# Editing a nanobody against a rhodanese domain-containing protein

The target was a rhodanese domain-containing protein from Pseudomonadota: MELSFEERVAEAKAQVSAVSPHEASQTRQSNPEVLFIDPRDAESIEKTTGIIPGALNVALSTLSSEEDNALPNELADRTRSIIAACQGGPMGALAAYALKKRGYENVRFMDGGTQAWLEAGFETVR

The starting nanobody, with residues numbered sequentially along each chain: EVQLVESGGGLVQPGGSLRLSCAASGFTVSTAVIAWFRQAPGKEREGVSGINLFFRFTYYADSVKGRFTISSDNAKNTVYLQMNSLRPEDTAVYYCARSRSLDSYDLDPEDFDYWGKGTLVTVSS

The predicted pose of the binder on its target:
Amino acid sequence: MELSFEERVAEAKAQVSAVSPHEASQTRQSNPEVLFIDPRDAESIEKTTGIIPGALNVALSTLSSEEDNALPNELADRTRSIIAACQGGPMGALAAYALKKRGYENVRFMDGGTQAWLEAGFETVR
Amino acid sequence: EVQLVESGGGLVQPGGSLRLSCAASGFTVSTAVIAWFRQAPGKEREGVSGINLFFRFTYYADSVKGRFTISSDNAKNTVYLQMNSLRPEDTAVYYCARSRSLDSYDLDPEDFDYWGKGTLVTVSS
């Protein structure tokens, strides 16, 4: 019996910290090395909210792969601060946890995702 | 060529149970996202339940949570929908479908690119 999506998200959230859109914006202002990532497929980004400017679109399947050298060069430094943001938050939590399991120690997810980001008055691009 | 064949539909009384099967060929279900949709006459197709076998999780429409269970038998390349506590509003043609993306976890029909022909479920006294 497979875990429910909600149970998988709860598992991830027990292991990784959330940030609000305002906290995420402040983090990028004070630390320009922070990397925003978006684990959605490109079609979902295009059809819905768009993507946070400067974010790296990296599929969740890539982040969860056990193959060596599967990750893009922007993720080579495992000490880098990373904030994962999907549309609503759950997929961001899964992405952050996938990276934590791969040894990334400074990963968080955006609570409320890009939808909350837009509602807070910040911009996305398409 | 990718094929999905549903079976197990039929007539059942309210409160009864049915198990639907979705037999897949042309791809391996164990690395796919498969979902069940349903369409009642004159209504839009709506999502029922999905299973992401790559990331190993399940998801359900609110209207069926606690009553329906999606599962797979990877050796048989088949996905199942166990439907319990059936209600007249569950009457519909049920379709299984494969998502175009492993990263999809919603029940939007536009995210699915291969569809079975459907199996009719009628819940009536």

All structures and outcomes here were computed, and none was measured by experiment.

## The binder's CDR3 and CDR2 loops

Trial 1 grafted D103Q/Y105N onto the starting design, the first incumbent, and loosened its predicted grip on the target. Both edits put amides into CDR3, replacing an acid and an aromatic ring. Neither design settled into a reliable pose, so contacts could not explain the difference.

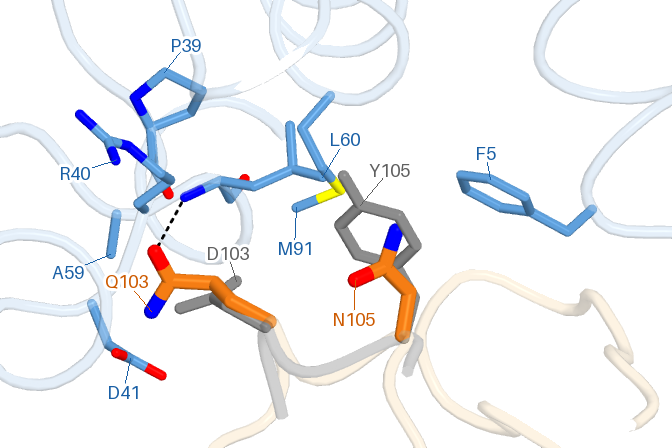
D103Q/Y105N near target Phe5, Asp41, Leu60 and Met91, with old side chains gray, new ones orange and target residues blue. Throughout, dashed lines are the polar contacts of just the one model drawn; the text goes by what most predictions agree on, which may be fewer bonds.

Trial 2 tested F55D/D103M against the target: a probable impairment. CDR2 traded a ring for a charge, while CDR3 traded a charge for a flexible hydrophobic chain. The binder's placement remained uncertain.

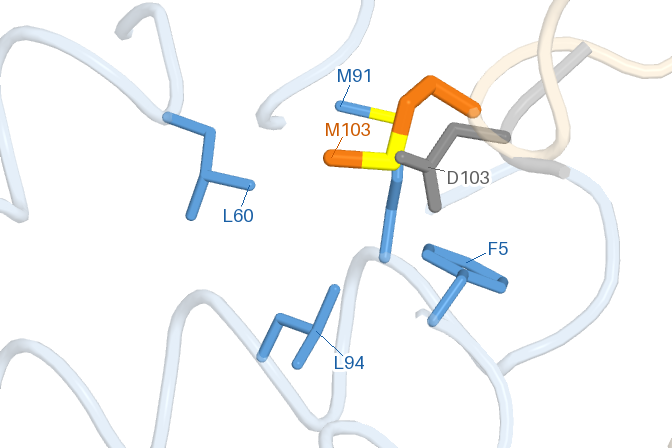
D103M near target Phe5, Leu60, Met91 and Leu94, with the old binder laid onto the new pose.

In trial 3, the prediction for F54D/D103I was impaired binding. This similar swap put the acid one position earlier in CDR2 and a branched side chain in CDR3, and again gave no dependable contacts to interpret.

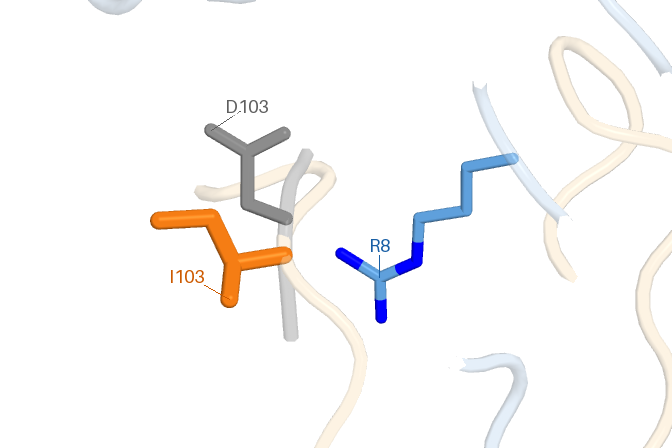
D103I near target Arg8, with the old binder laid onto the new pose.

The R100S/Y105R variant of trial 4, modelled with the target, was seemingly a weaker binder. Moving the arginine along CDR3 preserved the net charge and cost a ring, but left the docking unresolved.

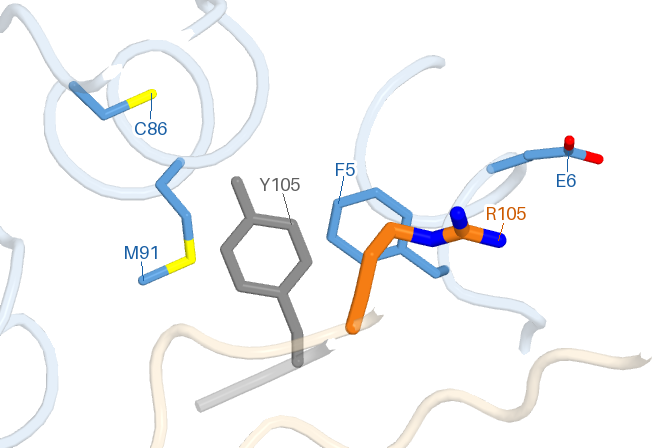
Y105R near target Phe5, Glu6, Cys86 and Met91.

Trial 5 brought F55W/Y105F, which tended to worsen predicted binding. Both positions stayed aromatic, one growing and the other shedding a hydroxyl. With no trustworthy pose, the cause was unclear, and the starting design remained the incumbent.

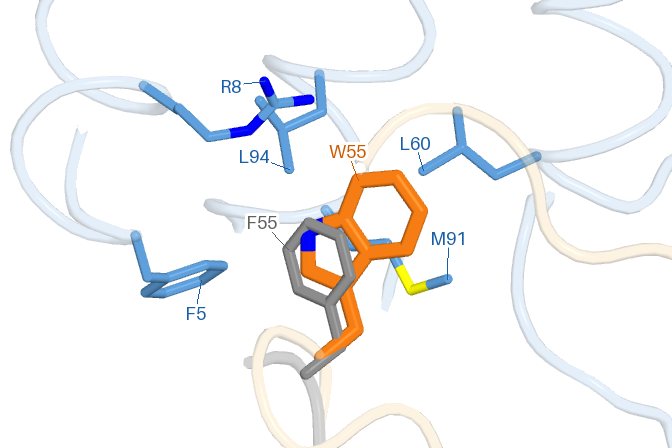
F55W near target Phe5, Arg8, Leu60 and Met91, with the old binder laid onto the new pose.

## Around the target's Asp41, Leu60 and Ser61

With D103Q/D111M in trial 6, the binder was predicted to hold the target more avidly, and both CDR3 edits were carried forward. A well-defined pose appeared. The binder's Gln103 hydrogen-bonded to the target's Asp41 and to the backbone of Pro39, Leu60 and Ser61, while resting against Ala59, Leu60 and Met91.

The binder's Met111 only grazed the target's Asp41 and Glu43. Removing negative charge near those acids may have helped, but neither edit could take sole credit, and D103Q had already appeared with a different partner in trial 1.

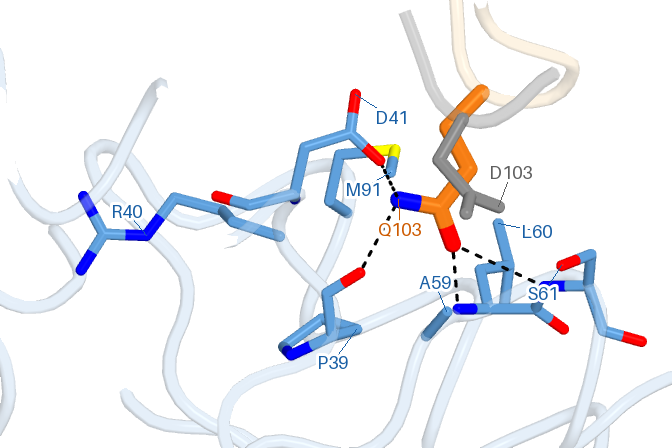
D103Q among target Pro39, Asp41, Ala59, Leu60, Ser61 and Met91.

Trial 7 grafted F55Q/Q103I onto the new incumbent and greatly loosened its predicted grip. The pose became unreliable. The binder's Phe55 had lain against the target's Leu60, Ser61 and Ser64, and glutamine offered a less hydrophobic surface there. Isoleucine, meanwhile, could not reproduce the side-chain hydrogen bonds of Gln103. Either loss could have mattered.

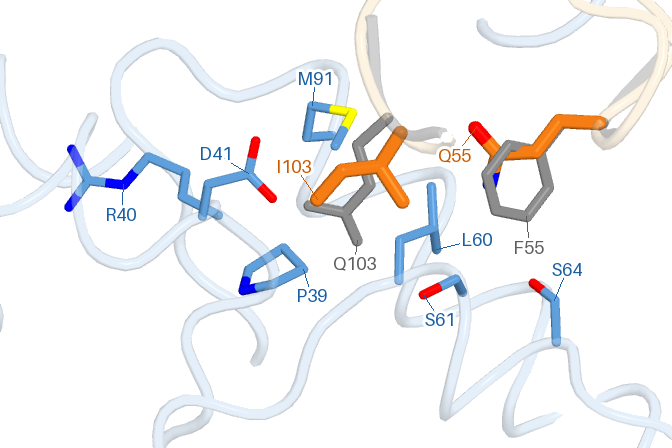
Q103I/F55Q near target Asp41, Leu60, Ser61 and Ser64, with the variant laid onto the earlier design's pose.

Trial 8 tested F55Y/R56Y in CDR2: probably a large impairment. The binder's Arg56 had formed a salt bridge with the target's Glu2, which tyrosine could not replace, and Tyr55 added a hydroxyl to the ring that had met the target's Leu60. No credible pose remained to separate these effects.

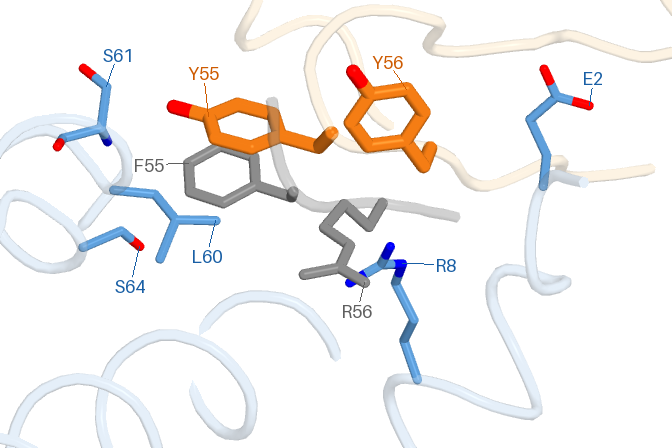
F55Y/R56Y near target Glu2, Arg8, Leu60, Ser61 and Ser64.

In trial 9, the prediction for F55L/Q103D was greatly improved binding, and this variant became the incumbent. The binder's Leu55 kept contact with the target's Leu60 but gave up Ser61 and Ser64. The restored Asp103 hydrogen-bonded to the target's Ser61 and the backbone of Leu60 and Ser61, losing the links to Pro39, Asp41, Ala59 and Met91. The binder's Ser101 also lost its hydrogen bond to the target's Asp41.

These sparser contacts did not explain the gain. Leucine may simply have fitted better than a ring, although the paired edits left that unproven.

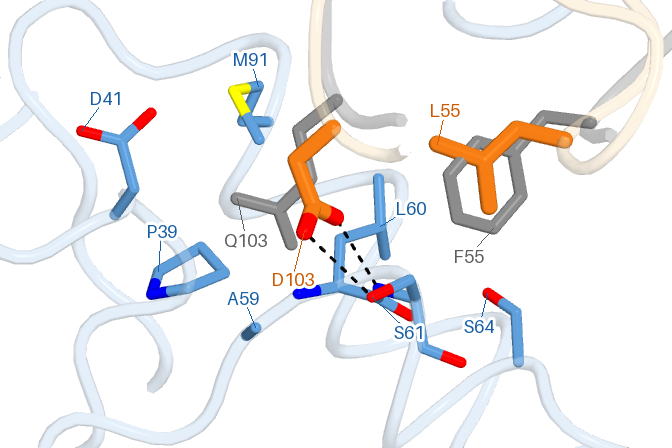
Q103D/F55L near target Asp41, Leu60, Ser61 and Ser64.

The D103N/Y105F variant of trial 10, modelled with the target, was seemingly a stronger binder and took over as incumbent. The binder's Asn103 hydrogen-bonded to the target's Asp41 and Ser61 and to the backbone of Pro39 and Ser61, and nestled against Asp41, Leu60 and Met91. The binder's Ser101 regained its bond to the target's Asp41.

Asparagine is about the size of aspartate but is neutral and can donate hydrogen bonds, which plausibly suited an acidic neighbor. The binder's Phe105 touched the target's Phe5 and Met91 just as tyrosine had, though its contribution was not isolated.

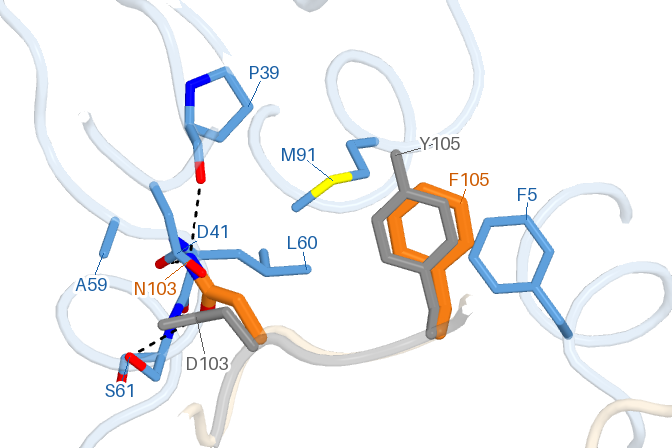
D103N/Y105F near target Phe5, Pro39, Asp41, Ser61 and Met91.

## The target's N-terminal segment and the Asp41 loop

Trial 11 brought F57H/S101I, which tended to worsen predicted binding sharply. The binder could no longer be placed with confidence. Its Phe57, in CDR2, had leaned on Phe5 and Arg8 in the target's first helix, where histidine offered a smaller, more polar ring. In CDR3, Ile101 lacked the hydroxyl with which serine could bond to the target's Asp41.

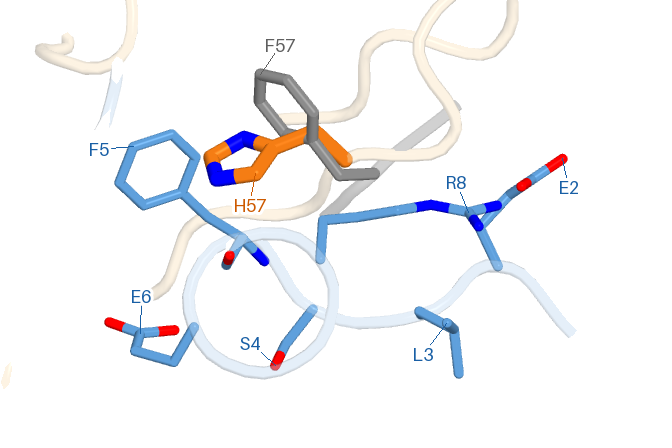
F57H near target Phe5 and Arg8, with the variant laid onto the earlier design's pose.

With F57I/N103T in trial 12, the binder was expected to hold the target far less avidly. The pose again became uncertain. Isoleucine removed the flat ring facing the target's Phe5 and Arg8, and threonine was perhaps too short to span the target's Pro39, Asp41 and Ser61 as the binder's Asn103 had.

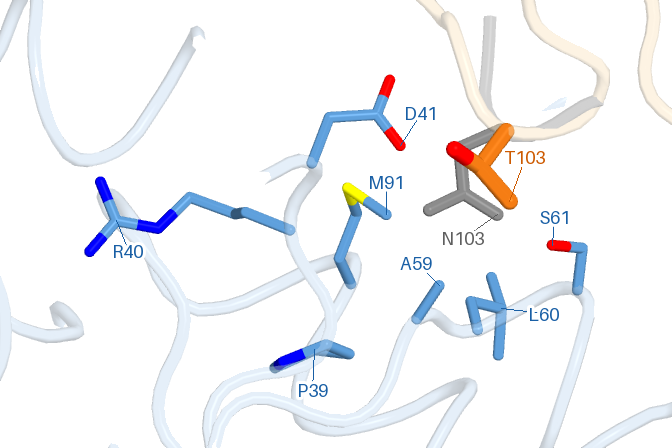
N103T near target Pro39, Asp41, Ser61 and Met91, with the variant laid onto the earlier design's pose.

Trial 13 grafted T58M/N103Q onto the incumbent and greatly loosened its predicted grip, leaving no dependable pose. The binder's Thr58, in CDR2, had formed backbone-to-backbone hydrogen bonds with the target's Leu3 and Phe5. Methionine has the same backbone atoms, so any harm was presumably indirect, through bulk or loop shape. The binder's Gln103 had been accommodated in trial 6, though its extra length may have suited this design less.

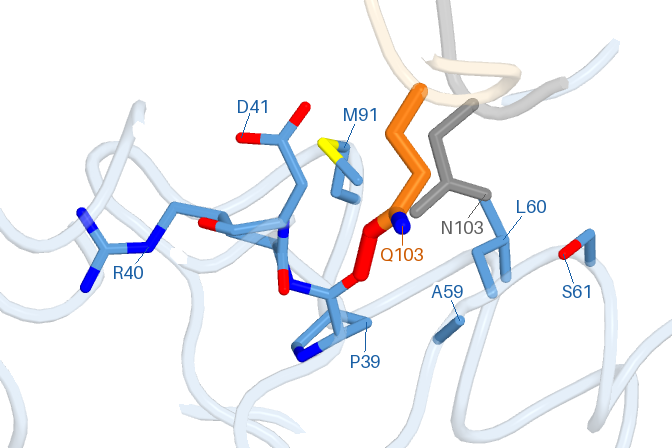
N103Q near target Pro39, Asp41, Leu60, Ser61 and Met91.

## CDR2 and CDR3 beside the target's helices

Trial 14 tested L55V/Y59I in CDR2: probably a large impairment. The docking became unreliable. Valine may have fallen short of the target's Leu60, which the binder's Leu55 had reached. The binder's Tyr59 had only brushed the target's Phe5, but could also have supported its own loop.

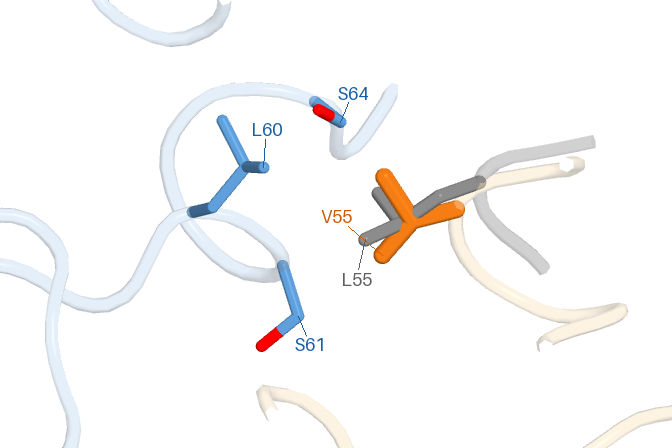
L55V near target Leu60, Ser61 and Ser64.

In trial 15, the prediction for L55I/R56M was severely impaired binding. No convincing pose emerged. Isoleucine branches closer to the backbone than leucine and may have met the target's Leu60 awkwardly. Methionine retained much of the length of the binder's Arg56, but lacked the charge to pair with the target's Glu2.

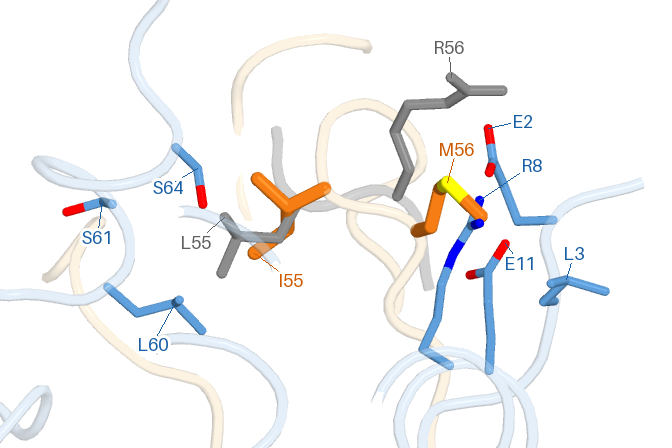
R56M/L55I near target Glu2, Arg8 and Leu60, with the variant laid onto the earlier design's pose.

The S101H/F105I variant of trial 16, modelled with the target, was seemingly a weaker binder. The binder's His101 rested against the target's Asp41 instead of hydrogen-bonding to it, and bonded to Glu43. The binder's Arg100 lost its salt bridge to that same Glu43, so the new bond may have displaced a better one. The binder's Ile105 still reached the target's Phe5 but missed Met91, and the binder's Phe57 lost touch with the target's Arg8.

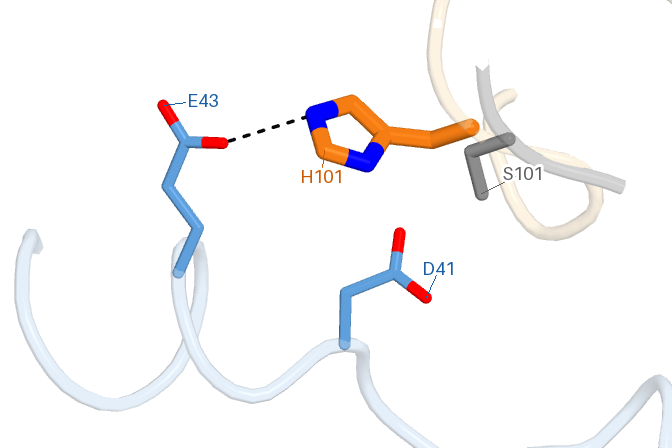
S101H beside target Asp41 and Glu43.

Trial 17 brought R56I/F105Y, which tended to worsen predicted binding. The binder's Ile56 kept the backbone hydrogen bond to the target's Arg8 and lay against that residue, but lost all contact with Glu2. Relieving the like-charge encounter between the two arginines apparently did not compensate for the lost salt bridge. The binder's Tyr105 still met the target's Phe5 and Met91, while its Asn103 lost contact with the target's Leu60, so the decline could not be assigned to one edit.

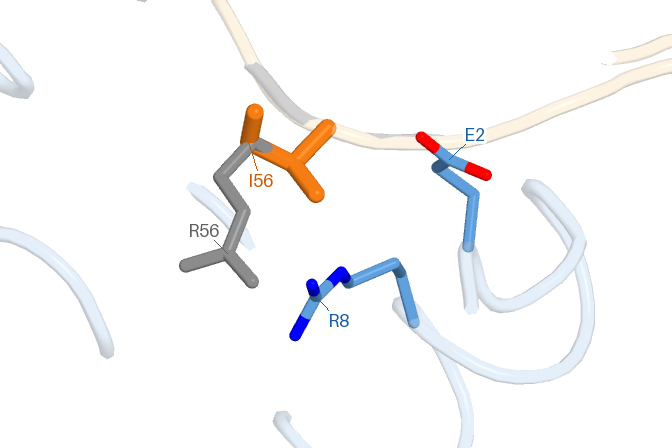
R56I beside target Glu2 and Arg8.

## The whole interface

The best design came from trial 10. It carried F55L/D103N/Y105F/D111M relative to the start, with far better predicted binding and a confidently modelled interface.

Its sequence: EVQLVESGGGLVQPGGSLRLSCAASGFTVSTAVIAWFRQAPGKEREGVSGINLFLRFTYYADSVKGRFTISSDNAKNTVYLQMNSLRPEDTAVYYCARSRSLNSFDLDPEMFDYWGKGTLVTVSS

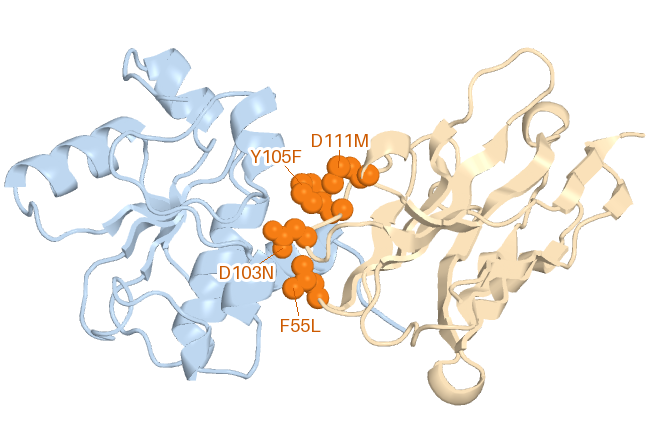
The whole final complex, with the target pale blue, the binder pale orange and the side chains that differ from the start as orange spheres.

Every trial changed two residues, so the preferences of single positions remained inferences. In the binder's CDR3, the predictions favored a compact amide, Asn103, linking the target's Pro39, Asp41 and Ser61. Beside it they favored a small hydrogen-bond donor, Ser101, for the target's Asp41, a positive Arg100 for Glu43, and an aromatic Phe105 across Phe5 and Met91. The binder's Met111 stayed in the design without a clear contact role.

In CDR2, they favored leucine at position 55 against the target's Leu60, a positive Arg56 for Glu2, and a hydrophobic ring at 57 against Phe5 and Arg8. The binder's Thr58 paired its backbone with the target's Leu3 and Phe5. Its Phe54 against the target's Ser61, and a salt bridge from framework Lys65 to the target's Glu6, rounded out the interface.

The predictions went against variants with polar or beta-branched side chains at binder position 55, no charge at 56, no phenyl ring at 57, extra bulk at 101, hydrophobic residues at 103 or no ring at 105.